The target is ribosomal protein L18 from flowering plants, a component of the large (50S) ribosomal subunit. The site is a mostly loop-built surface, flanked by helices, that mixes exposed backbone, hydrophobic side chains and positive charges. The binder is an 88-residue helical miniprotein.

Target sequence: MVIPPPVRPPRIMQYLKPYVLKMHFTNKYLSAQVVHIPTATVASAASSQEKALRSCMESTRDVAAAAKIGKLLGERLLFKDIPAVAVHMKREQKYHGKVKAVIDSLREAGIKLL

Starting binder sequence: NSPLEKILEIIKELRETVENAPEDDYSDIVQKAFEKVDKYPEELSEEDFQFLMNFLIRLSSDNVSKDGILSMIDEIISFLEELIEEEQ

Structure prediction before any mutation:
Amino acid sequence: MVIPPPVRPPRIMQYLKPYVLKMHFTNKYLSAQVVHIPTATVASAASSQEKALRSCMESTRDVAAAAKIGKLLGERLLFKDIPAVAVHMKREQKYHGKVKAVIDSLREAGIKLL
Amino acid sequence: NSPLEKILEIIKELRETVENAPEDDYSDIVQKAFEKVDKYPEELSEEDFQFLMNFLIRLSSDNVSKDGILSMIDEIISFLEELIEEEQ
């Protein structure tokens, strides 16, 4: 009798972590959005190009701007009763600098990271 | 060694460093582990990459006790050991 090889359990991360943070950084601006994966909809977002943030920023692309984006997004998520998100990391993104500032400010605003 | 085996070695080294460290200074230790793991992102599947990056981000939290961070590292070690066995 041939014993079948072990089978890897299926990975169903999108149903276990339905809210996912996605970050976009360019030379001119930065933005962050939280997507509800099962419905493919944006649950909340924040951008350095928003009027509320441009009046408070010296620059739209530095680490301080990234921290403000993370804080604002976290406040918006809590207002919508979304207490936790997973993070989607692009291969070119490193957990330091602006990326770190968005993620850390989001957590400090009260959002749990999954 | 495969990319997963190299990453496992890095995470085991991280565990030893945290276990022996004075309390209060885990963020620098975790950041150094990020830098070492970051050399291998193109060699991981997308799913494995996201899993590891999210774990390392959680380890960077300033609110994790020594026992908490060691427990999280042990979870990562167990995950990597399972992945390595599945490749064999």

At the start, the binder's second and third helices lie along the target's loop from V87 to Y95, with further contacts to target R11, I103 and L113. Nothing here has been tested at the bench: structures and effects on binding alike are computed. Each variant is made from the baseline, the best design so far, and swaps always refer to binder residues.

The first variant, E35D+P41G+E42D+Q50N, ranks better than the start. Binder N50 keeps glutamine's hydrogen bond to the backbone of target M89 and its packing on target H88, and now also rests against M89, so the shorter amide may fit more snugly. Binder G41 preserves a backbone hydrogen bond to target R91, while D35 and D42 contribute little direct contact. Credit cannot be divided among the four swaps, and all enter the baseline.

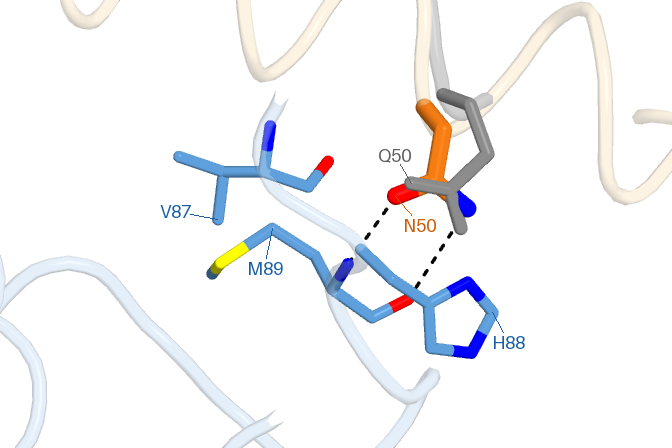
Q50N beside target V87, H88 and M89, with the old side chain gray, the new one orange and target residues blue. The close-ups each come from a single predicted structure, whose polar contacts are dashed; the text goes by what most predictions agree on, which may be fewer bonds.

E46K+E82D is strongly disfavored by the calculation, which no longer places the binder reliably. Binder E46 had a salt bridge to target R91 and a hydrogen bond to target H88, whereas E82 had no steady contact. Putting a positive lysine next to that arginine is the likelier problem.

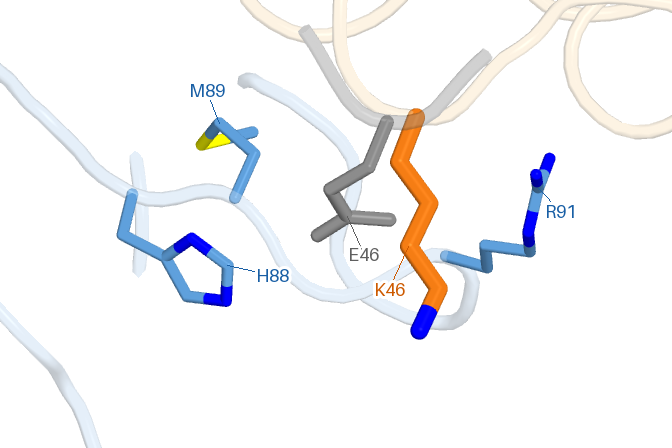
E46K near target H88, M89 and R91.

F34A+L44Y+E46Q+R58K ranks far worse, also without a dependable binding pose. The swaps remove the binder ring that packs on target Y95, neutralize the partner of target R91, enlarge a loop residue and alter the contact with target L113 and L114. Any of these could matter.

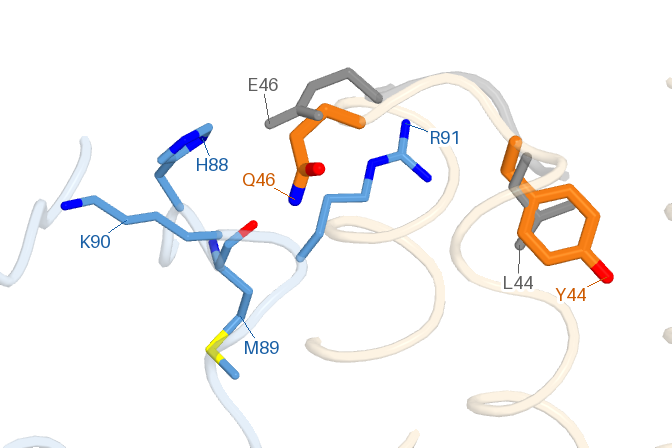
E46Q and L44Y, overlaid on the baseline pose, near target H88, M89, K90 and R91.

S60A+S61D is expected to help, and both swaps are kept. Binder A60 packs on target Y95 as serine did. At binder position 61, a hydrogen bond to target R107 becomes a salt bridge with added packing, and the backbone of binder I57 also picks up a hydrogen bond to that arginine. Pairing its positive charge with an acid plausibly explains the gain.

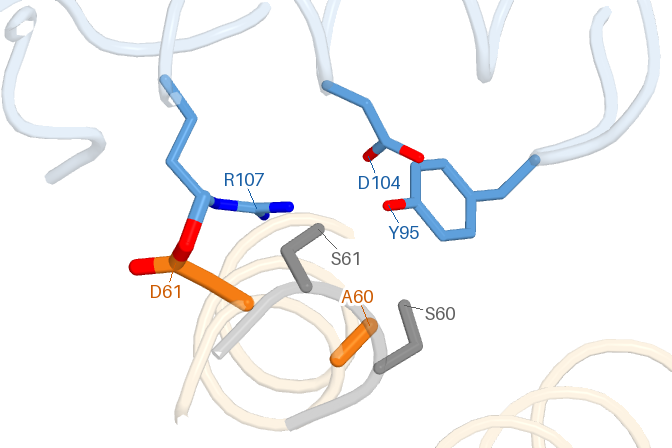
S61D and S60A with target Y95, D104 and R107.

The calculation favors D38M+F51V, which becomes the new baseline. Binder M38 gives up a salt bridge to target K94 and only grazes the surface. But V51 packs on target I12 and Y15, where phenylalanine made no steady contact, and binder F55 and F79 also settle against Y15. The smaller side chain may let this target helix approach, creating a hydrophobic patch that outweighs the lost charge pair.

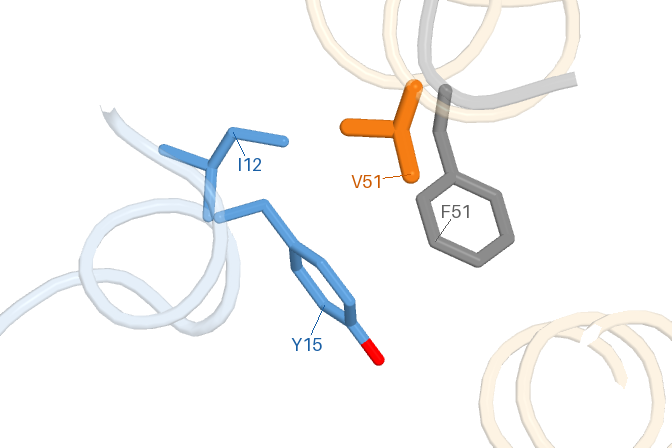
F51V next to target I12 and Y15.

With F34Y+E47N the design ranks far worse, and its placement becomes uncertain. Binder F34 had packed on target Y95, and E47 on target I12. The added hydroxyl may be hard to accommodate, or asparagine may be too short to cover the isoleucine.

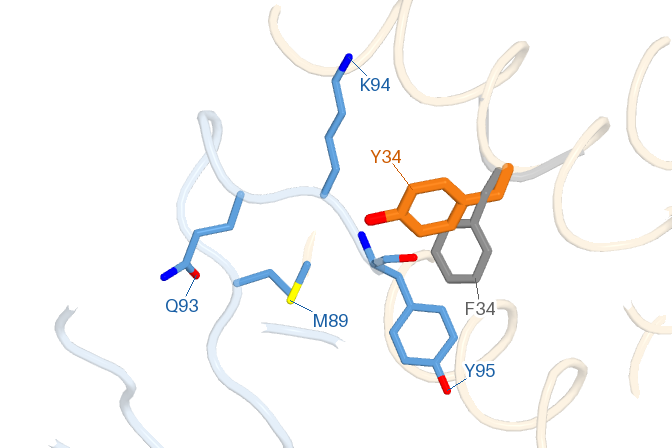
F34Y, overlaid on the baseline pose, among target M89, Q93, K94 and Y95.

Q31M+L44Q+I57Y is expected to hurt badly, and no clear complex emerges. Binder Q31 made only a glancing contact and L44 bonded through its backbone, but I57 sat among target V87, M89, Y95 and I103. A tyrosine could well be too large for that hydrophobic hollow.

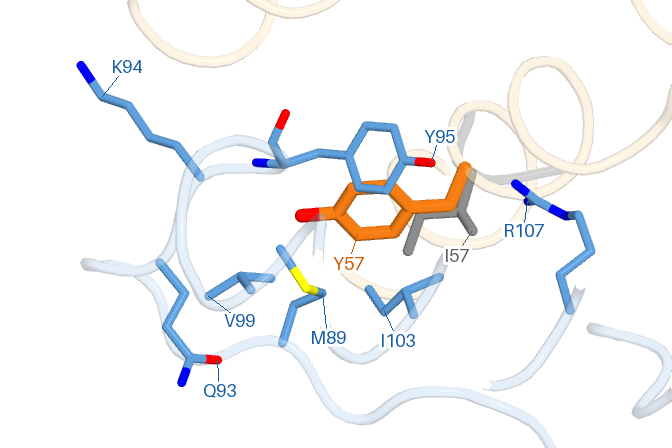
I57Y, overlaid on the baseline pose, with surrounding target residues including M89, Y95, I103 and R107.

G41D+V51I ranks worse. Binder D41 adds a salt bridge to target K94, but I51 holds only target Y15 and loses I12. Binder E82 and E86 stop packing on target R11, and the bridge from binder D61 to target R107 disappears. Even one extra carbon at position 51 may nudge the partners apart, though replacing the glycine could also contribute.

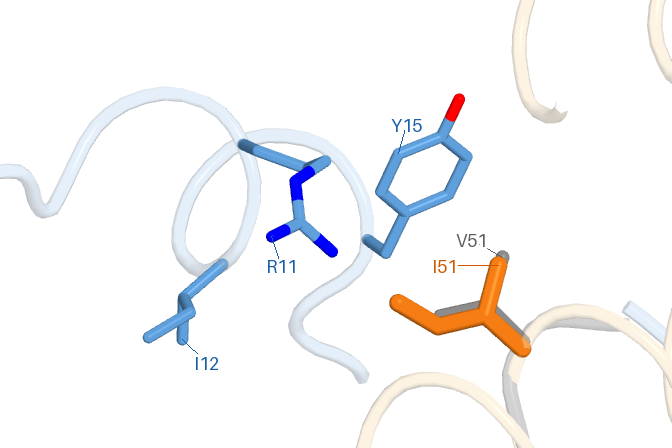
V51I beside target R11, I12 and Y15.

E46Q+N54S is heavily disfavored, leaving the binding mode unresolved. Glutamine cannot keep binder E46's salt bridge to target R91. Serine is probably too short to reproduce the way binder N54 packs on target V87 and hydrogen-bonds to its backbone.

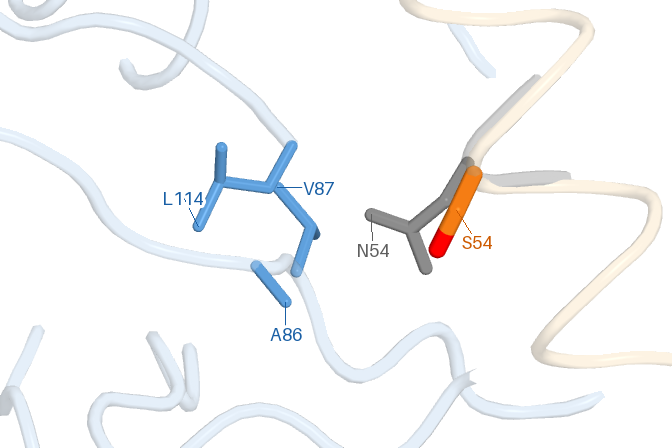
N54S, overlaid on the baseline pose, near target A86, V87 and L114.

Next comes E47A+V51I+I57T, which ranks far worse and yields no trustworthy pose. It trims the binder side chain lying on target I12, repeats the enlargement at position 51, and puts a smaller, polar residue into the hydrophobic hollow. All three could weaken packing.

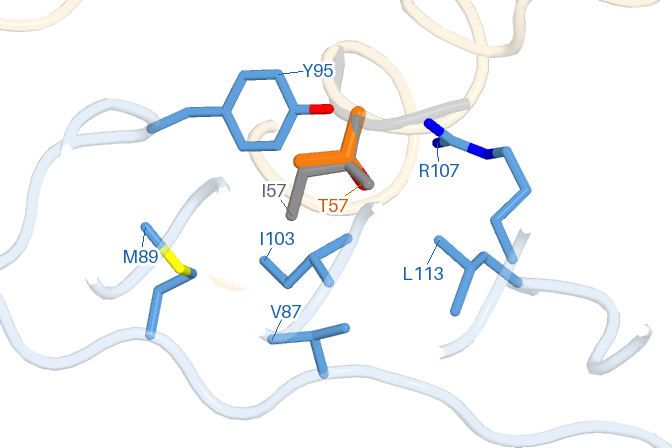
I57T, overlaid on the baseline pose, amid target V87, M89, Y95, I103, R107 and L113.

D42K+E47R+N54E+E86M is expected to do serious harm, and the model cannot settle on a complex. The variant brings positive charges toward an already positive surface and removes binder E86's salt bridge to target R11. Glutamate at binder position 54 also lacks the amide hydrogen donor that may serve the backbone of target V87.

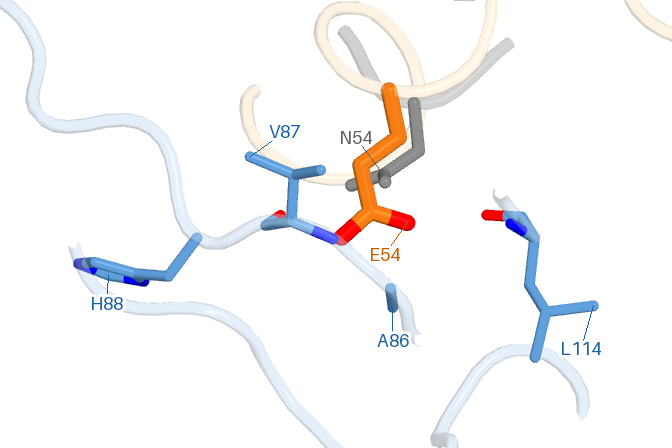
N54E, overlaid on the baseline pose, by target A86, V87, H88 and L114.

F34R+F55L+R58W+F79L also ranks far worse, with no reliable docking. The binder loses the rings that pack on target Y95 and Y15 while gaining a bulky one beside target L113 and L114. Too much changes at once to single out a cause.

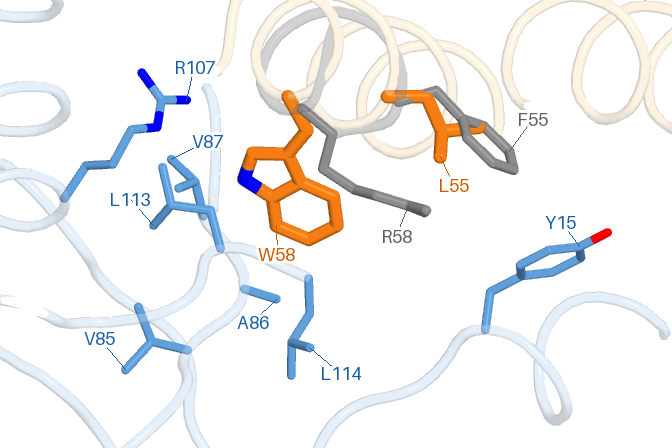
R58W and F55L, overlaid on the baseline pose, with target residues including Y15, L113 and L114.

The calculation strongly disfavors F49M+V51W+I57V and finds no convincing arrangement for it. All three positions stay hydrophobic, so shape is the likely issue. Tryptophan may crowd target I12 and Y15, valine may underfill the hollow, and methionine lacks the flat face that binder F49 laid on target M89 and R91.

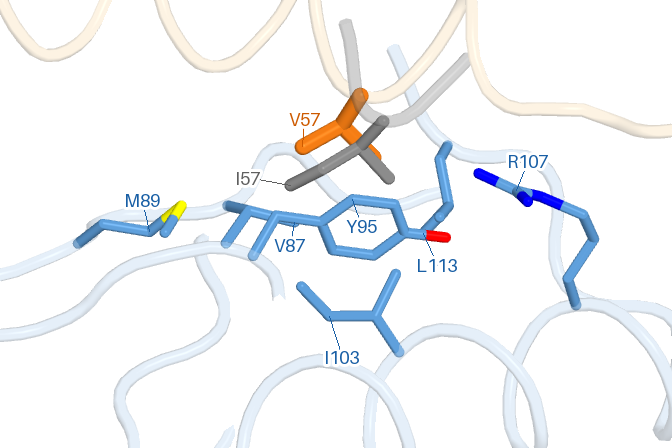
I57V with target V87, M89, Y95, I103, R107 and L113.

L44M+F79W ranks about level with the baseline and is not kept. Binder M44 retains the backbone hydrogen bond to target R91, which needs no particular side chain. Binder W79 loses its hold on target Y15, and E47 and V51 lose their packing on the same helix. The contacts do not explain why this costs so little.

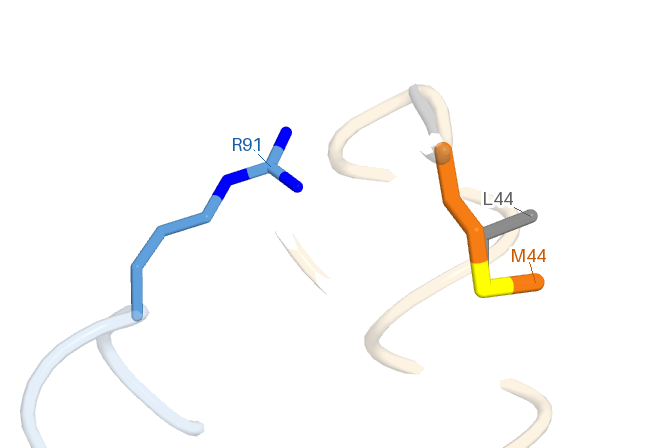
L44M near target R91.

E47Q+F55L is expected to hurt considerably. Yet binder Q47 still packs on target I12, and L55 on target Y15. Farther off, binder N50 loses its packing on target M89 and D61 its salt bridge to target R107. Losing an acid and an aromatic ring may matter, but the contacts hardly account for so large a drop.

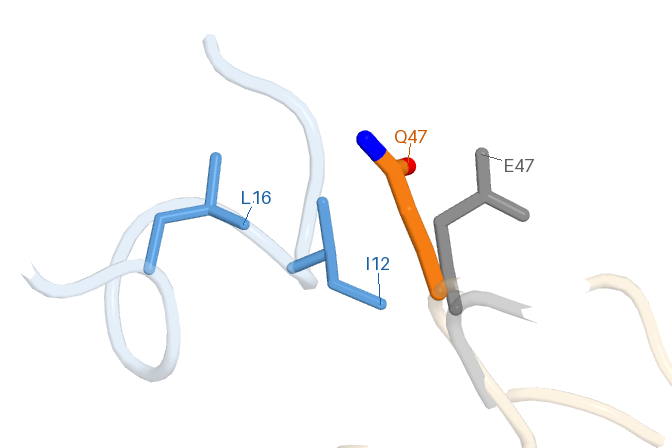
E47Q beside target I12 and L16.

D48V+F49Y ranks better and is carried forward. Binder Y49 packs on target M89 and R91 as phenylalanine did, while V48 trades a salt bridge to target R11 for a light touch on I12. Binder E86 loses its bridge to R11 too. In exchange, binder E47 reaches target L16, F79 reaches target I12, and E82 hydrogen-bonds to target Y15. A closer fit to this helix appears to be worth more than those charge pairs.

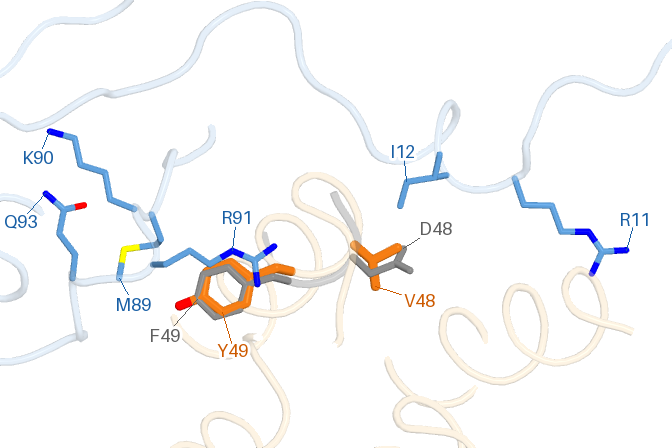
F49Y and D48V with target residues including R11, I12, M89 and R91.

L44Q+E47H+R58M+L83Y is sharply disfavored. Binder Q44 keeps its backbone bond, but H47 loses target L16, M58 keeps target L114 without L113, and Y83 only brushes target R11, where leucine had packed. Binder V51 also slips off target I12, and I57 off target M89. New polar contacts from binder D42 and Y49 apparently cannot offset the lost packing.

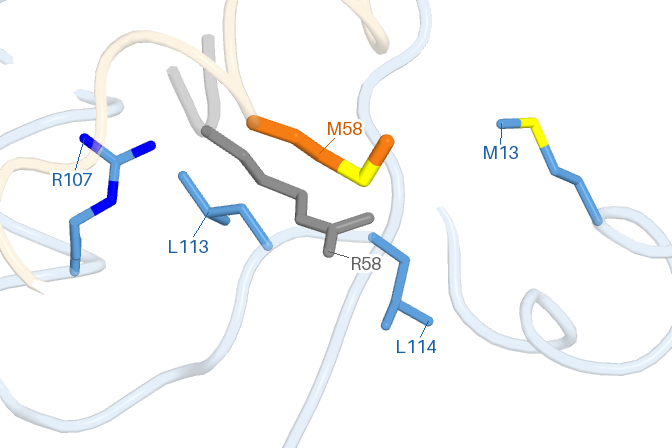
R58M with target M13, R107, L113 and L114.

R58M+D67R ranks worse. Binder position 67 makes no steady contact either way, which points toward M58, although the charge reversal could act indirectly. Again methionine holds target L114 but not L113, and binder I57 leaves target M89, this time picking up L113. Binder E47 also loses target L16.

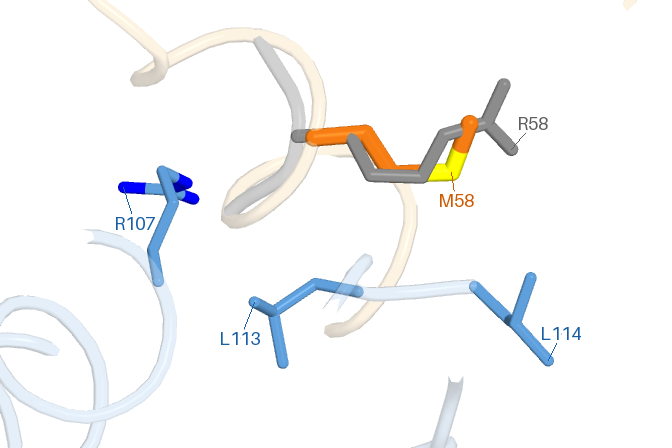
R58M near target R107, L113 and L114.

L44I+R58Q+K66R is favored by the calculation, and all three swaps are kept. Binder Q58 packs on both target L113 and L114 and adds a hydrogen bond to the backbone of L114. Its amide seems to offer what methionine cannot, without arginine's positive charge. Binder I44 keeps the backbone bond to target R91, R66 stays clear of the target, and M38 now packs on target K94.

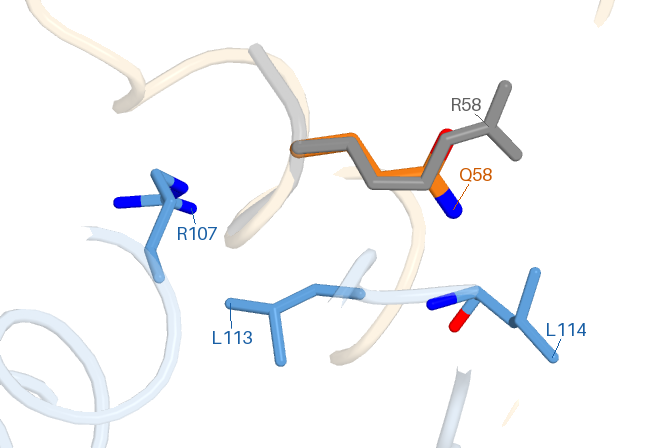
R58Q alongside target R107, L113 and L114.

That variant is the overall best, ranking far better than the start, with a confidently predicted interface. It carries E35D+D38M+P41G+E42D+L44I+D48V+F49Y+Q50N+F51V+R58Q+S60A+S61D+K66R.

Final binder sequence: NSPLEKILEIIKELRETVENAPEDDYSDIVQKAFDKVMKYGDEISEEVYNVLMNFLIQLADDNVSRDGILSMIDEIISFLEELIEEEQ

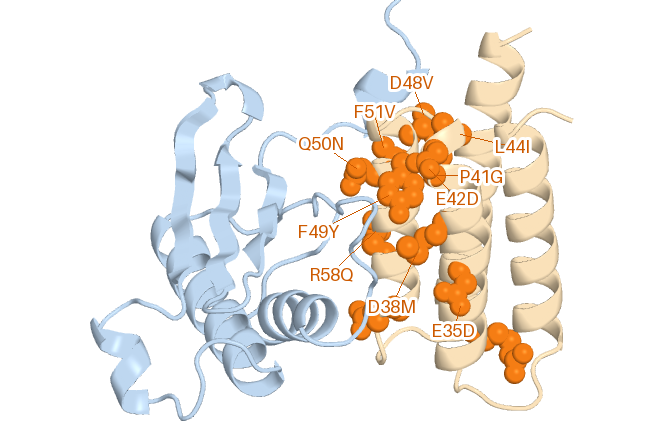
The final complex, with the target pale blue, the binder pale orange and side chains that differ from the start shown as orange spheres.

Since swaps always came in groups, the lessons for single positions are inferences. The predictions favor well-sized hydrophobic side chains on two patches. In one, binder I57 fills the hollow formed by target V87, M89, Y95 and I103, with F34 and a small A60 against Y95. In the other, a compact V51 and aromatic F55 and F79 cover target I12 and Y15. Binder Y49 adds a flat ring against target R91.

Around this packing, the predictions favor amides at binder positions 50, 54 and 58, which hydrogen-bond to the backbone of target M89, V87 and L114. They also favor acids, with binder D61 facing target R107 and D42 facing target R91. Binder positions 41 and 44 hold R91 through their backbone, and 44 accepts several aliphatic side chains.

The calculations argue against enlarging binder position 51 or bringing new positive charge to the interface. Every variant that replaced binder F34, E46, E47, N54, F55 or I57 ranked far worse, so these are best left alone, even though E46 has no steady contact in the final model. Salt bridges to target R11 and K94 look more negotiable, since the design improved when they gave way to broader packing.